The target is a substrate-binding domain-containing protein from Niabella.

Target sequence, possibly one domain of the protein: MIADRYFPKLEAHCVNVDNLKAAYDAVSLFIEHDKKAVGLINYKTDLAHLNDRTKGYMNALKSAGVTPNKNWVKKVDIANDPQEIEKAVASLLTTASVNAIFFASNRIAVHALKYIQDQQIAVPQDIELIGFDENEVFDFIKPQLSFVKQPMLQLGQIATELLVDIITQNKKEHLIFIPAELVKRGSTNN

Starting minibinder: NSYDKNFVKKFLAGMLQTLAKYIDEQSEKVKKSSEKELKKDKKILKEIKDAYDYVKKMYDALQ

Every structure here is a model, and every effect on binding is calculated rather than measured.

The first mutant combines K10E and F11E, and it is predicted to bind far more weakly than the starting design, our template. Binder K10 forms a salt bridge with target E134, while binder F11 lies against target M152, L155, G156 and A159. The mutations put an acid beside an acid and another on a nonpolar patch. Either could be costly, but the mutant has no reliable bound model to tell us which.

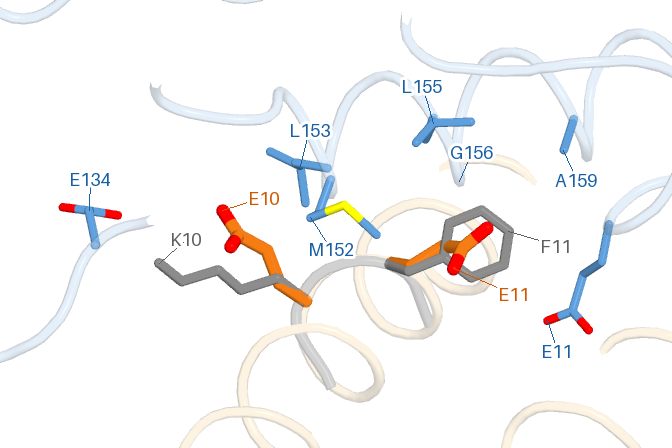
K10E and F11E near target E134, M152, L155, G156 and A159, with old side chains gray, new ones orange and target residues blue. Throughout, dashed lines are the polar contacts of just the one model drawn; the description keeps to bonds found in a majority of the models.

F11Y with I48L ranks worse than the template. Binder Y11 touches the same patch as the phenylalanine, L48 still meets target I167, and Y22 even gains a hydrogen bond to target E161. The contacts don't explain the loss, though a hydroxyl may be unwelcome on that nonpolar patch.

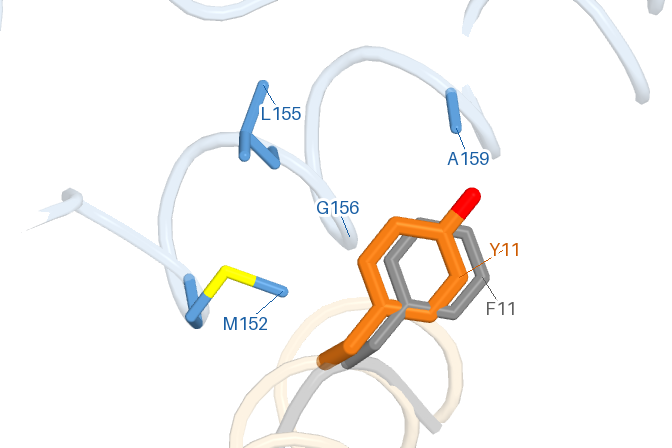
F11Y beside target M152, L155, G156 and A159.

Pairing F11T with L19F is expected to hurt badly, and the binder cannot be placed with confidence. Threonine is probably too small to cover the patch under F11, while phenylalanine may crowd the spot where binder L19 rests on target T160. The starting design remains the template.

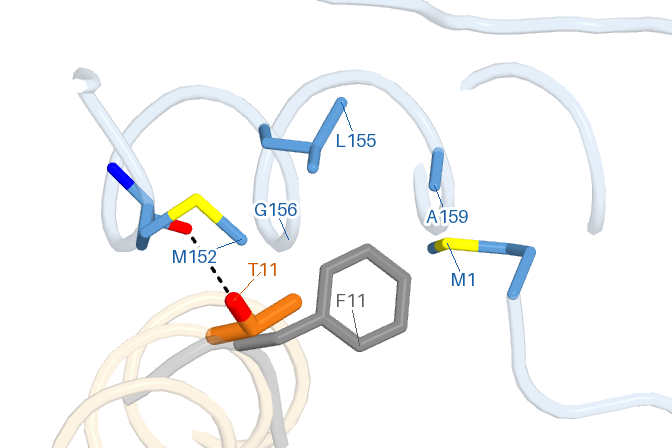
F11T with target M152, L155, G156 and A159.

Next come I48S and Y54F, both in the binder's second helix, and the mutant ranks far worse. In the template, I48 lies against target I167, and Y54 against target A3 and F7. With no dependable complex to inspect, the chemistry points more to the serine, which gives up a branched hydrocarbon, than to the phenylalanine, which keeps its ring.

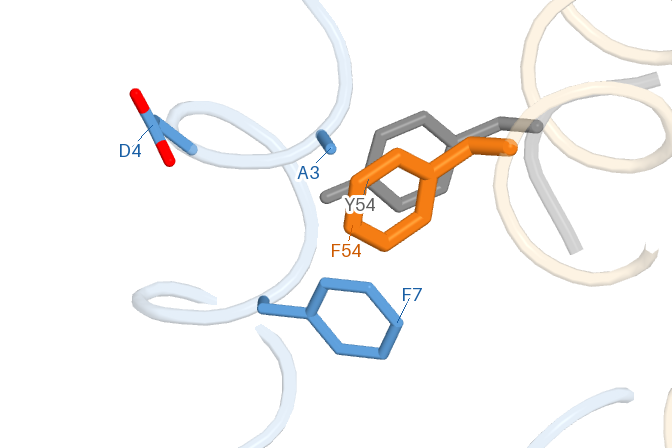
Y54F near target A3, D4 and F7.

Y22H with E35K leaves predicted binding about the same. Histidine keeps the tyrosine's packing against target E161 and V164 and adds a hydrogen bond to E161, which binder T18 now touches and K21 reaches with a salt bridge. Binder position 35 has no lasting target contact with either charge. The extra contacts bring no net gain, so the template stays.

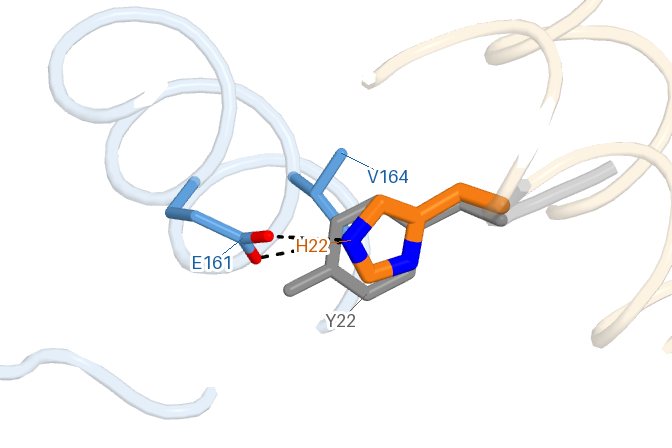
Y22H beside target E161 and V164.

The mutant carrying Q17W and L19Q is predicted to bind much more weakly. Binder Q17 hydrogen-bonds to target Q157, whereas tryptophan finds no stable partner. Q19 still touches target T160, but brings a polar amide where leucine offered hydrocarbon. Both changes plausibly cost something, and new contacts from the binder's M15 backbone to T160 and from its T18 to Q157 do not compensate.

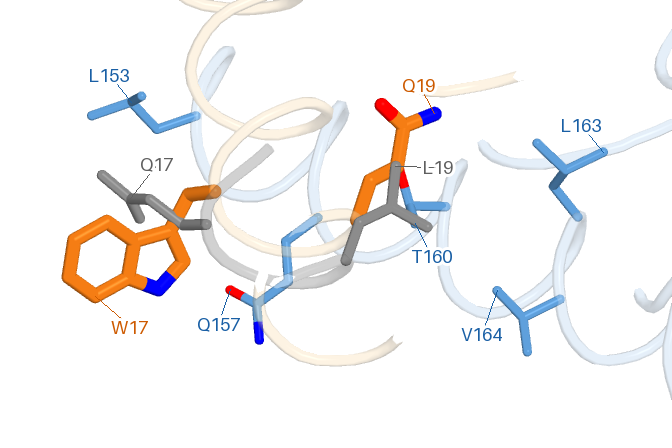
L19Q and Q17W with target Q157, T160, L163 and V164.

F11I together with A51E ranks far worse and yields no trustworthy complex. Isoleucine is hydrophobic, but lacks the broad, flat face that binder F11 presents to the target around G156. Binder A51 only grazes target L163, and glutamate would bring a charge to that leucine. Either mutation could be responsible.

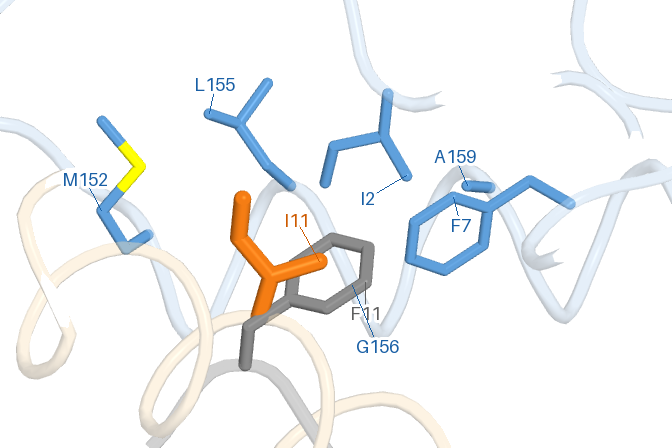
F11I among target M152, L155, G156 and A159.

A large loss of affinity is also predicted for F11S with M15I, again without a settled placement. These positions lie one turn apart on the binder's first helix, where M15 packs against target F7 and G156. Serine would leave much of the ring's space empty, and stiff, branched isoleucine may not follow methionine's flexible path.

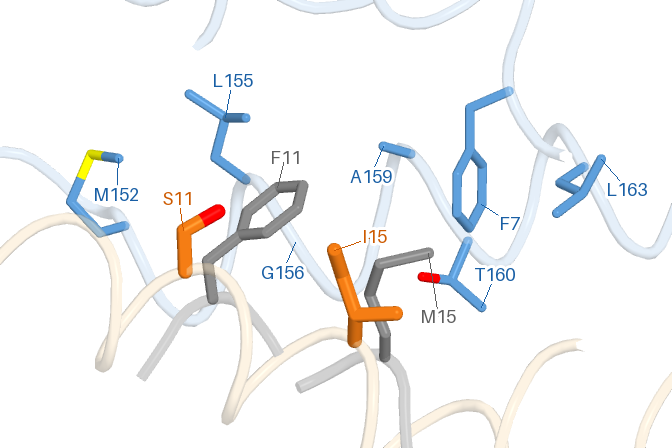
M15I and F11S near target F7, M152, L155, G156 and A159.

Combining F11W and Y54V is expected to hurt severely, and no convincing bound model emerges. Tryptophan may be too large for F11's site, while valine removes the binder ring that meets target A3 and F7. Every mutant replacing F11 has ranked worse, suggesting a close fit for phenylalanine, although each carries a second mutation.

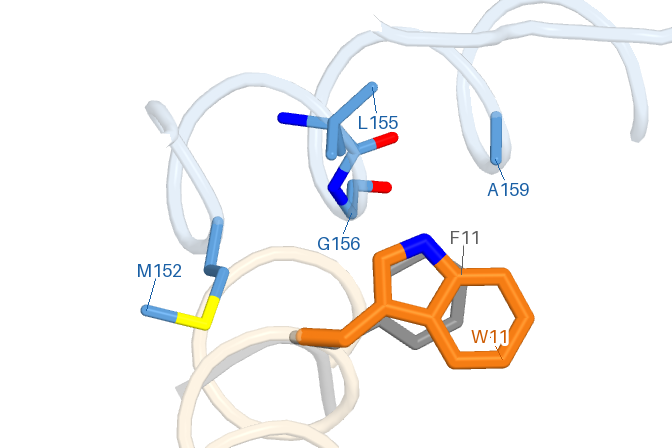
F11W against target M152, L155, G156 and A159.

The triple mutant Q17R, E47N and I48A ranks far worse. It alters the binder's hydrogen-bond partner for target Q157 and shortens both residues lying against target I167. The modelled complex is too uncertain to read, but the result echoes the I48S mutant and suggests that position 48 needs hydrophobic bulk. We still hold the starting design.

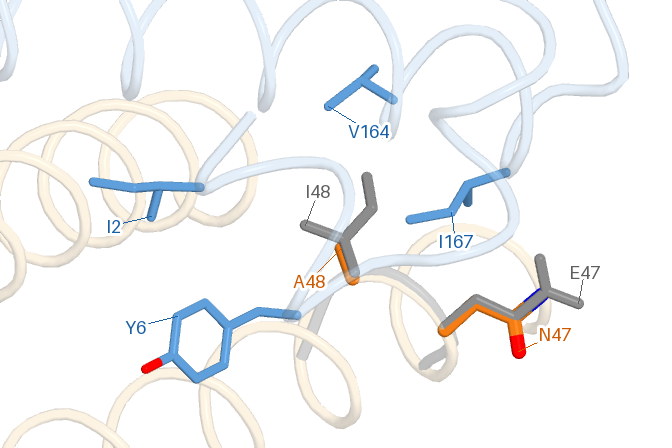
E47N and I48A near target V164 and I167.

With F7Q and Y22H, the binder is predicted to bind more tightly. Binder F7 lies against target D133 and M152; glutamine keeps the M152 contact and may suit the acidic surroundings better. H22 again hydrogen-bonds to target E161, which binder T18 also touches. Binder F11 extends its contacts to target I2 and A3, while Y54 loses A3. Since Y22H made little difference alongside E35K, F7Q is the likelier contributor, though it is never tested alone. This mutant becomes the template.

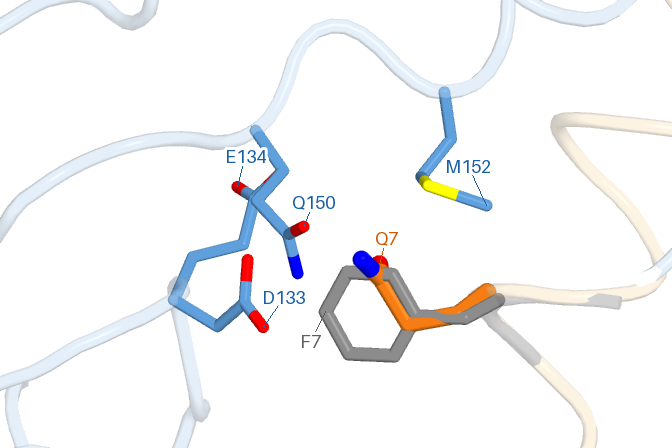
F7Q with target D133, E134, Q150 and M152.

On this new template, V8Q with Y54F ranks about the same. Binder V8 touches target I2, but Q8 makes no steady contact. F54 keeps target F7 and adds A3 and D4, so the tyrosine hydroxyl seems dispensable. Elsewhere, binder K10 gains target M152, while Y3 loses D133 and F11 loses I2. Gains and losses may cancel, and neither mutation is kept.

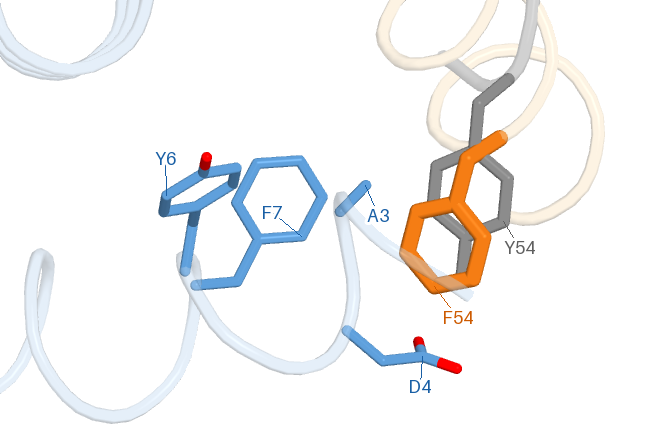
Y54F beside target A3, D4, Y6 and F7.

Together, N6K, K10E and A51N are expected to help. Binder position 10 gives up its salt bridge to target E134 and packs on M152 instead. A turn away, K6 just reaches E134, where asparagine had no steady contact, so it may take over as the acid's partner. Binder N51 sits more fully against target L163 than alanine did. The credit is shared, and all three enter the template. That K10E is tolerated here also points to F11E as the likelier problem in the first mutant.

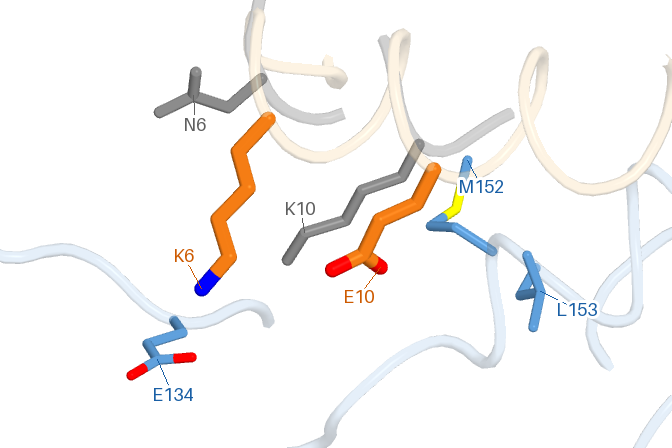
K10E and N6K near target E134, M152 and L153.

Adding S2H and V8Q gives a mutant that ranks better. Neither serine nor histidine at binder position 2 holds a target contact. Q8 trades valine's packing on target I2 for a hydrogen bond to target Y6, which binder L12 now also touches, while binder M58 loses target F7. The contacts at Y6 may explain the gain, but Q8 formed no such bond in its earlier mutant, so the effect seems to depend on context. Both mutations are carried forward.

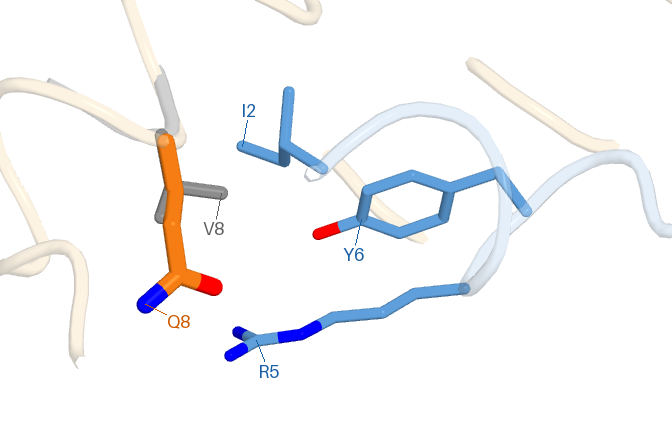
V8Q with target I2, R5 and Y6.

Q7T plus M15T is predicted to bind more weakly. In the current template, binder Q7 hydrogen-bonds to target D133, and the shorter threonine keeps only the packing on M152. T15 gains a hydrogen bond to target T160 but loses methionine's contact with G156. Binder Y54 also loses target F7, while K6 packs more fully on E134. Reach seems to matter at one or both positions, and the template is kept.

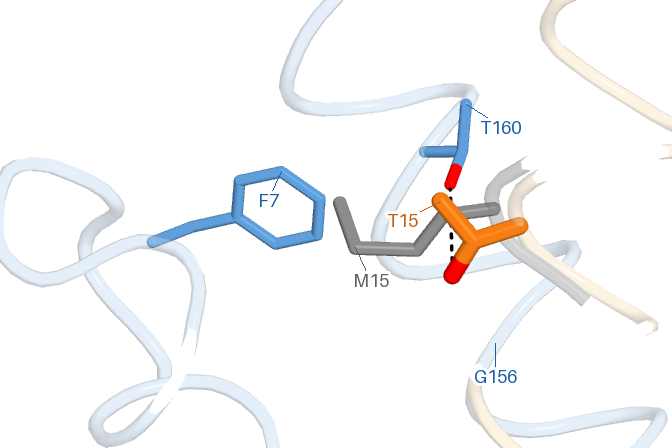
M15T beside target F7, G156 and T160.

The best design overall carries S2H, N6K, F7Q, V8Q, K10E, Y22H and A51N. It ranks far better than the start, and its interface is modelled with confidence.

Final sequence: NHYDKKQQKEFLAGMLQTLAKHIDEQSEKVKKSSEKELKKDKKILKEIKDNYDYVKKMYDALQ

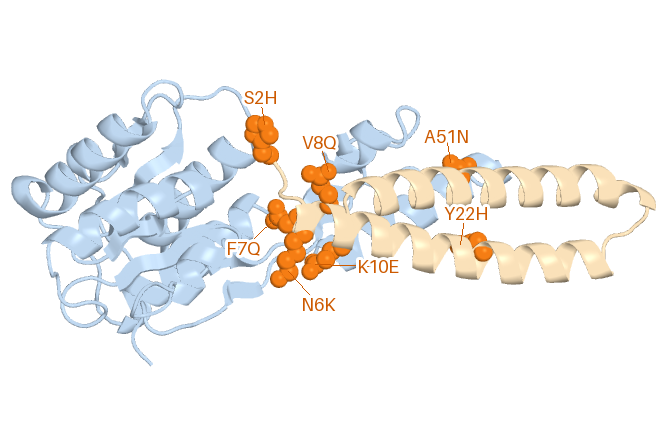
The final complex, with the target pale blue, the binder pale orange and the side chains that differ from the start as orange spheres.

The predictions favor a binder that keeps a hydrophobic center. Phenylalanine at position 11 covers target I2, A3, Y6, L155, G156 and A159, and long, flexible M15 spans target F7, G156 and T160. Binder L19 rests on target T160, and I48 on I167, with E47 and I44 alongside against I167 and T168. Position 54 appears to want a ring, tyrosine or phenylalanine, against target F7.

Around that center, the models favor polar side chains with enough reach. Binder K6 forms a salt bridge with target E134, Q7 hydrogen-bonds to D133, Q8 to Y6 and Q17 to Q157, while K21 and H22 both engage E161. Binder E10 and N51 contribute packing, against target M152 and L163.

The changes to avoid, on these predictions, are replacing F11, shortening or branching M15, shrinking I48, and giving up Q17 or L19. All were tested in combinations, so the warning is firmest for the repeatedly mutated F11. A new hydrogen bond is not enough by itself, since several mutants gain one and rank no better.